The target was a toxin of the RelE/ParE family, from a type II toxin-antitoxin system of Pseudomonadota. Its site was a largely hydrophobic surface of helices, loops and strands, with a few charged side chains.

The target's sequence: MYEVVATPAFKLCLDRLICFLKTKYSPRKAQAIKSKIKKKLATNLPENPHIAPISNRLIELGIKDFRQYPVDKHNMVFYRINEDKKQLVLLAVMDSRQNIQKLLLEVMLLS

The starting binder, a nanobody: QVQLQESGGGLVQPGGSLRLSCAASGFTFKDNGMYWVRQAPEKGLEWVSTIIVSQTTTYYKESVKGRFTVSRDNAKNTLYLQMNSLKPEDAAQYYCATLIAGPNDELSAYRGQGTQVTVSS

Residues are numbered sequentially along each chain, without antibody numbering. Every structure and every effect on binding came from computational prediction, and none was measured.

At the outset, the binder's CDR1 and CDR2 loops met target Glu60 and Leu61. Its framework and CDR3 covered the target helix bearing Leu105, Met108 and Leu109, and CDR3 also reached target Arg80. Each variant was built on, and compared with, the best design so far, which I will call the template.

The first variant tried Gly33Tyr in CDR1, and predicted binding dropped sharply. The glycine had shared a backbone hydrogen bond with target Leu61. With tyrosine, the binder could not be placed reliably, perhaps because the ring lacked room so close to the target's backbone.

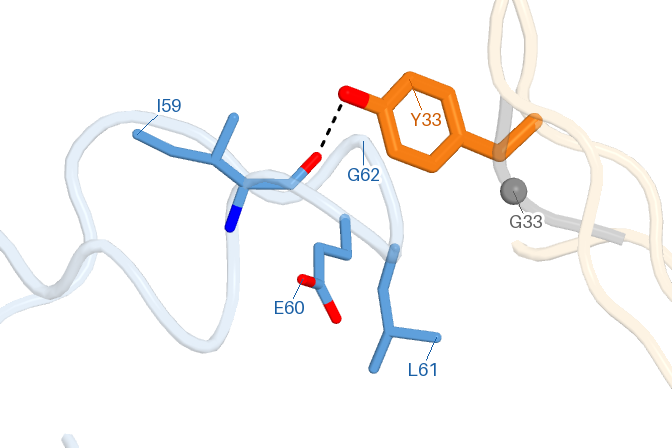
Gly33Tyr beside target Glu60 and Leu61, with the old side chain gray, the new one orange and target residues blue. Throughout, dashed lines are the polar contacts of just the one model drawn; the text goes by what most predictions agree on, which may be fewer bonds.

Gly33Val, set against the same template, came out far worse in the prediction. Valine is much smaller than tyrosine, yet it too left the binding arrangement uncertain, so there were no new contacts to interpret. The template kept its glycine.

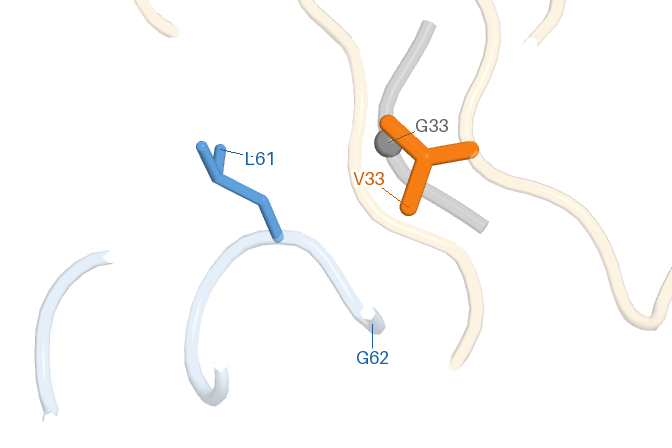
Gly33Val beside target Leu61 and Gly62.

With Tyr59Phe in CDR2 and Leu99Arg in CDR3, modelled binding was far weaker than the template's. Binder Tyr59 had only grazed the target, whereas Leu99 had nestled among target Ile63, Leu104 and Met108. A charge in that greasy patch was the likelier problem, but the changes came together and no dependable structure emerged.

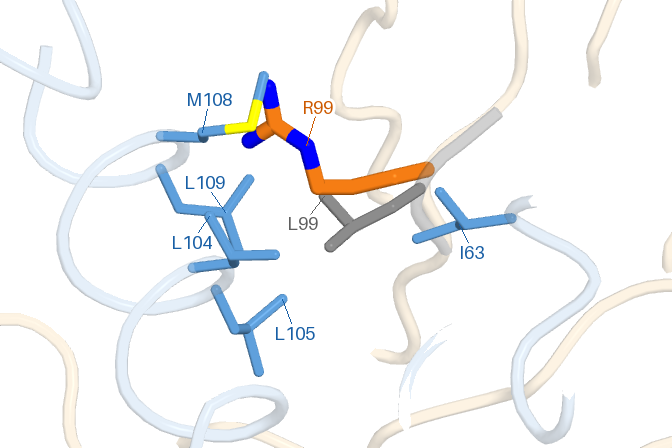
Leu99Arg laid onto the earlier design's pose, near target Ile63, Leu104 and Met108.

Predicted binding, given Asn32Tyr in CDR1, rose. The asparagine had merely brushed target Leu61, while the tyrosine lay against target Gly62. Glycine leaves its backbone exposed, which probably offered the flat ring a place to rest. This variant became the template.

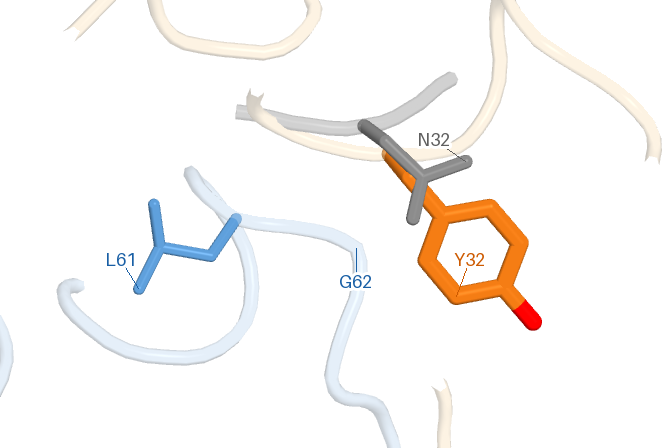
Asn32Tyr beside target Leu61 and Gly62.

Next came Tyr35Asp in CDR1 together with Tyr59Phe, and computed binding held steady. Binder Tyr35 had touched target Leu61, Leu105 and Leu109, of which aspartate kept only Leu105. Position 59 stayed peripheral. Nearby contacts shifted both ways: binder Thr50 reached target Gln101, for instance, while binder Trp47 left target Leu105. Gains may have offset losses, and neither change was kept.

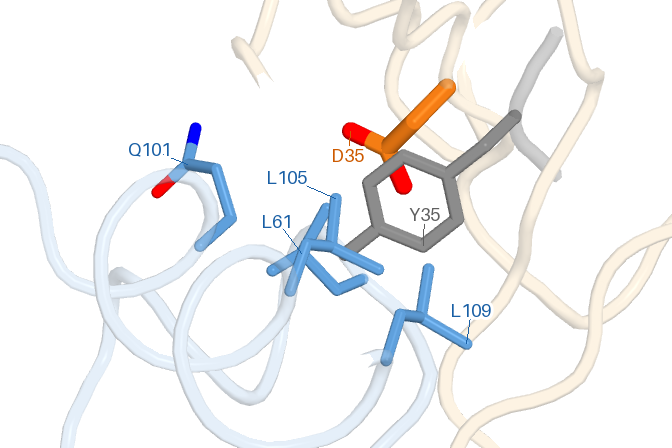
Tyr35Asp among target Leu61, Gln101, Leu105 and Leu109.

Ile52His in CDR2, compared with the template, was predicted to be far worse. Both side chains lay against target Glu60, and the only contact lost was elsewhere, between binder Ala97 and target Leu109. The contacts did not explain so large a fall.

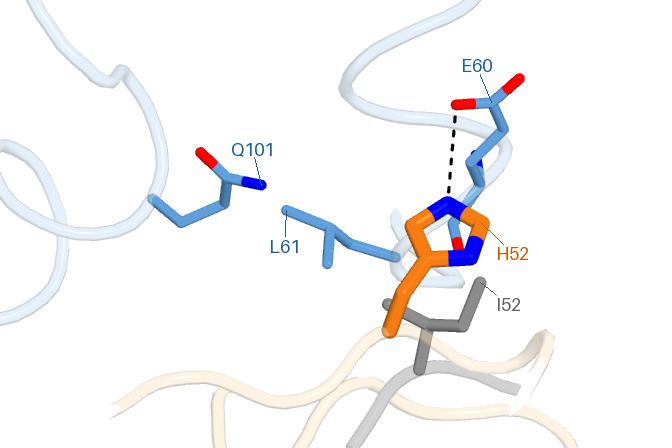
Ile52His near target Glu60, Leu61 and Gln101.

With Ala101Leu in CDR3, binding was expected to be stronger than the template's. The alanine had made no lasting contact, but leucine reached target Phe66, and binder Glu106 also met target Pro8. The longer hydrocarbon side chain plausibly covered aromatic surface beyond a methyl group's reach. Leu101 joined Tyr32 in the template.

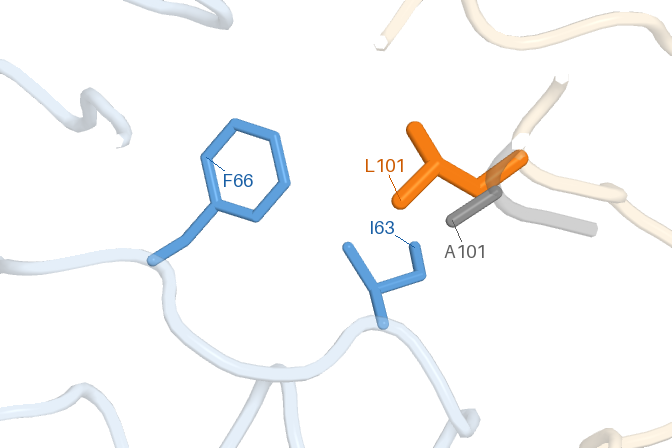
Ala101Leu beside target Ile63 and Phe66.

Modelled binding, given Gln55Pro in CDR2 and Ser108Lys in CDR3, stayed level. Neither residue at binder position 55 engaged the target consistently, and lysine, like serine, only skimmed target Met108. Both positions seemed too peripheral to matter much, and the template stood.

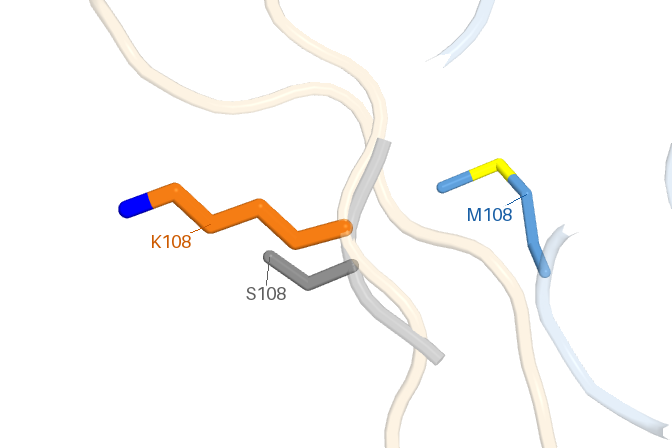
Binder Ser108Lys beside target Met108.

Another variant paired Asp31Glu in CDR1 with Ser108Asp, and predicted binding hardly moved. Either acid at binder position 31 just brushed target Leu61 and Gly62, and position 108 remained at the fringe of target Met108. Binder Glu106 gained a contact with target Thr7, to no evident benefit. Neither change was carried forward.

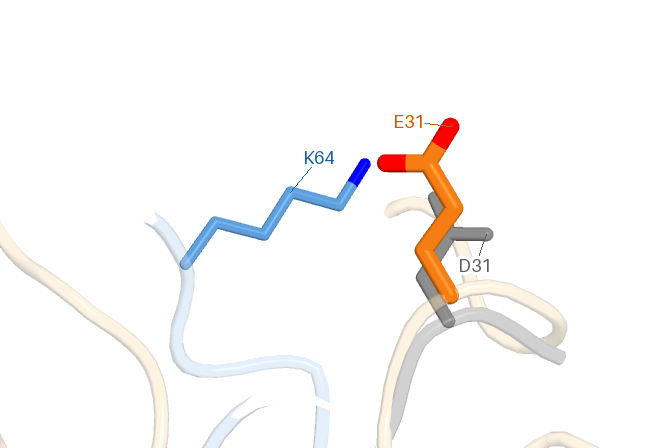
Asp31Glu near target Lys64.

Ile52His, now set against the template containing Leu101, again came out far worse in the prediction. The histidine stayed against target Glu60 and even made a hydrogen bond to its backbone. Elsewhere some contacts formed, while the binder's framework lost others with target Leu105 and Leu110. The ring may have shifted how the binder sat, and an added hydrogen bond was no guarantee of improvement.

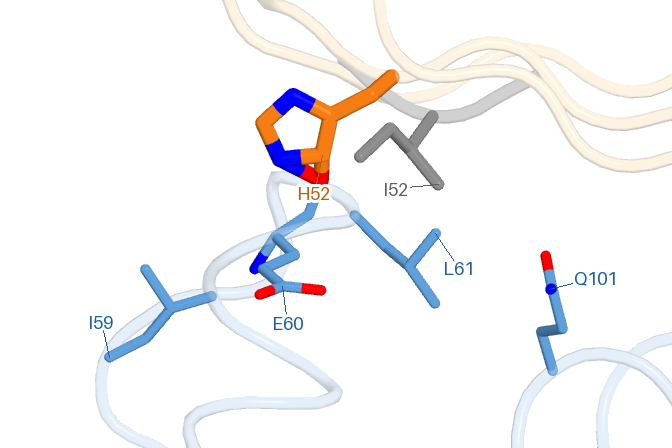
Ile52His among target Ile59, Glu60, Leu61 and Gln101.

With Ser108Lys alone in place, computed binding was about the same as the template's. Contact with target Met108 remained marginal, suggesting again that charge mattered little here. The serine stayed.

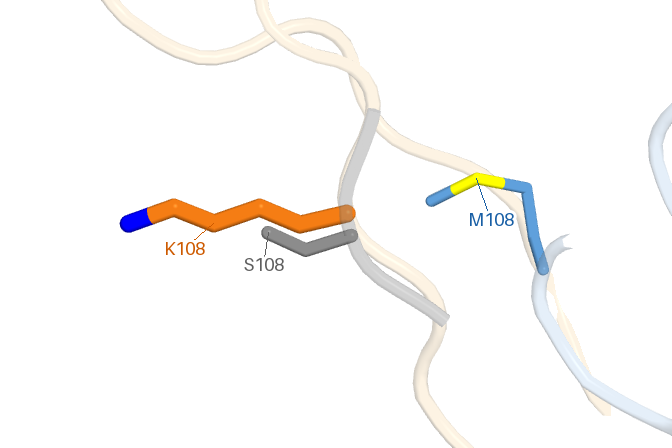
The single change Ser108Lys beside target Met108.

Predicted binding, given Val53Ala in CDR2, dropped. Alanine preserved the backbone hydrogen bond to target Glu60 but gave up valine's close fit against Glu60 and Leu61. The branched side chain therefore appeared to supply something the backbone bond alone could not.

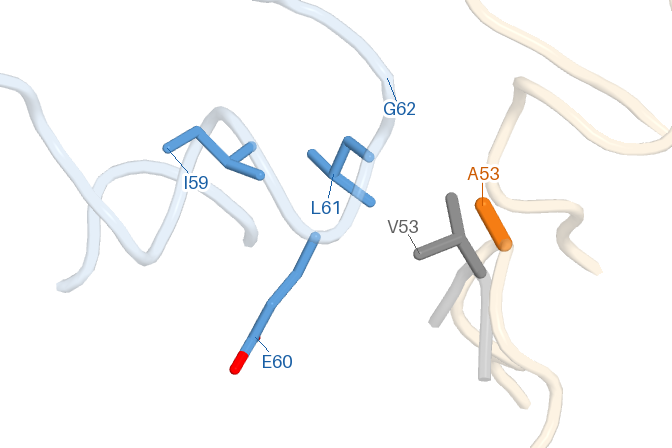
Val53Ala beside the target stretch from Ile59 to Gly62.

Then came Asp105Gly in CDR3, and modelled binding fell. The aspartate had formed a salt bridge with target Arg80 and touched target Val89. Afterwards, Arg80 made hydrogen bonds to the binder's backbone at Gly105 and Asn104, and several other contacts rearranged. Those neutral partners were probably a poor substitute for a negative charge, and glycine may also have loosened the loop.

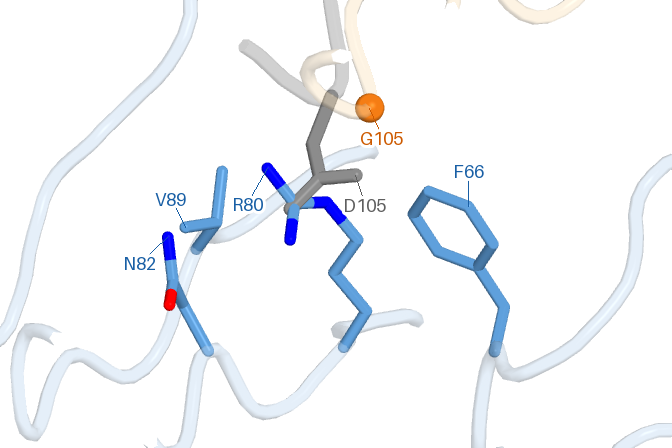
Asp105Gly near target Arg80, Asn82 and Val89.

Gly33Val with Ser108Thr, compared with the template, was predicted to be better. Valine retained the backbone hydrogen bond to target Leu61 and added hydrophobic contact with that residue, while threonine had no persistent target contact. Binder Tyr35 and Thr50 engaged target Gln101, and binder Trp47 reached target Lys102, though contacts with target Ile63 and Leu109 were lost elsewhere.

Recall that Gly33Val had fared badly in the starting design. Here it had Tyr32, Leu101 and Thr108 for company, and any of them might have helped accommodate it. The contacts pointed to valine as the source of the gain, but neither change was isolated on this template. Both were carried forward.

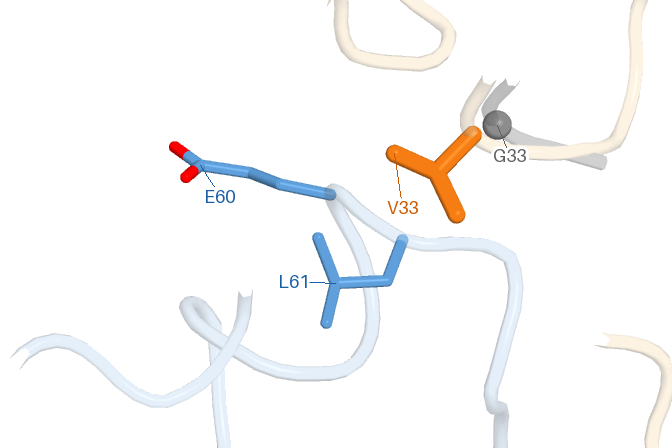
Gly33Val beside target Glu60 and Leu61.

With Val33Ile in place, predicted binding was far weaker than the new template's. Isoleucine still touched target Leu61, but the backbone hydrogen bond disappeared, as did binder Tyr35's contact with target Gln101. One extra carbon may have been enough to push the backbones apart.

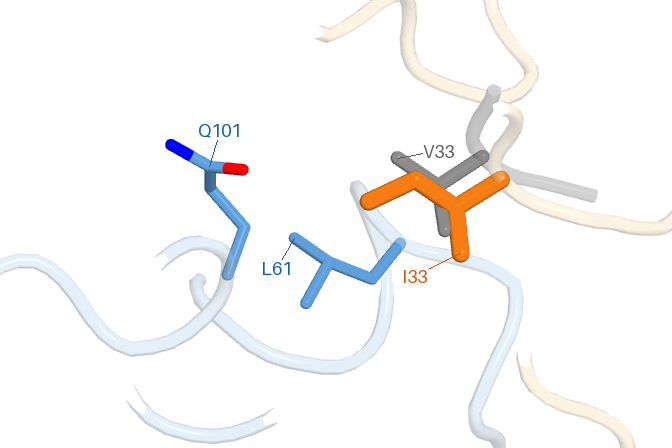
Val33Ile near target Leu61 and Gln101.

Computed binding, given Val33Ile and Ile52Tyr together, dropped steeply. Isoleucine leaned on target Glu60 and Leu61, again without the backbone bond, and tyrosine kept position 52's contact with Glu60. Binder Asp105 gained a hydrogen bond to target Asn82, but contacts along the target helix at Gln101, Lys102 and Leu105 were lost. Because Val33Ile had done badly alone, the tyrosine's share remained unknown.

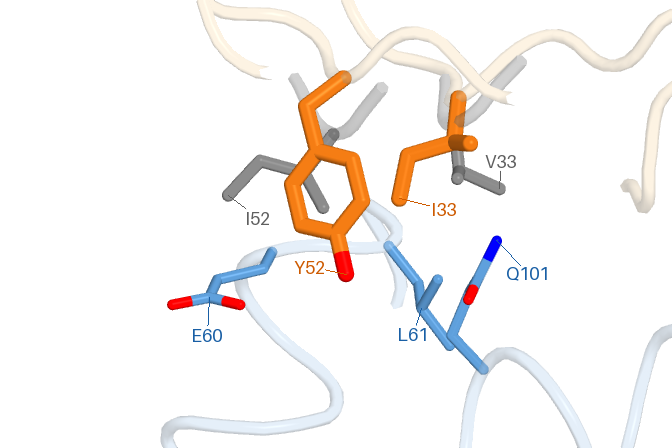
Val33Ile and Ile52Tyr near target Glu60, Leu61 and Gln101.

The best design overall thus carried Asn32Tyr, Gly33Val, Ala101Leu and Ser108Thr. It was predicted to bind far better than the start, with a confidently modelled interface.

Its sequence: QVQLQESGGGLVQPGGSLRLSCAASGFTFKDYVMYWVRQAPEKGLEWVSTIIVSQTTTYYKESVKGRFTVSRDNAKNTLYLQMNSLKPEDAAQYYCATLILGPNDELTAYRGQGTQVTVSS

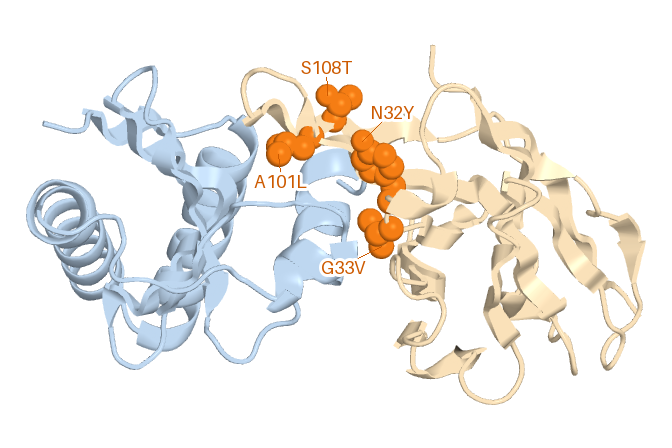
The whole final complex, with the target pale blue, the binder pale orange and side chains that differ from the start as orange spheres.

So what did this target want from a binder? Around target Glu60, Leu61 and Gly62, the predictions favored backbone hydrogen bonds from binder positions 33 and 53, supported by an aromatic Tyr32 and the branched, nonpolar Ile52 and Val53. Valine suited position 33 only in the later background.

Along the target helix, the favored design offered a mostly hydrophobic face of Val37, Leu45, Trp47, Leu99, Leu107 and Ala109. Binder Tyr35 and Thr50 made hydrogen bonds to target Gln101, although Tyr35 had been replaceable in one paired variant. In CDR3, the predictions favored a leucine at 101 to reach target Phe66 and an acid at 105 to pair with target Arg80. Binder positions 31, 55 and 108 tolerated the changes tried.

The predictions argued against side chains larger than valine at binder position 33, histidine at 52, trimming Val53 or Asp105, and probably a charge at 99. Above all, they favored added nonpolar contact that left the backbone hydrogen bonds and the salt bridge intact.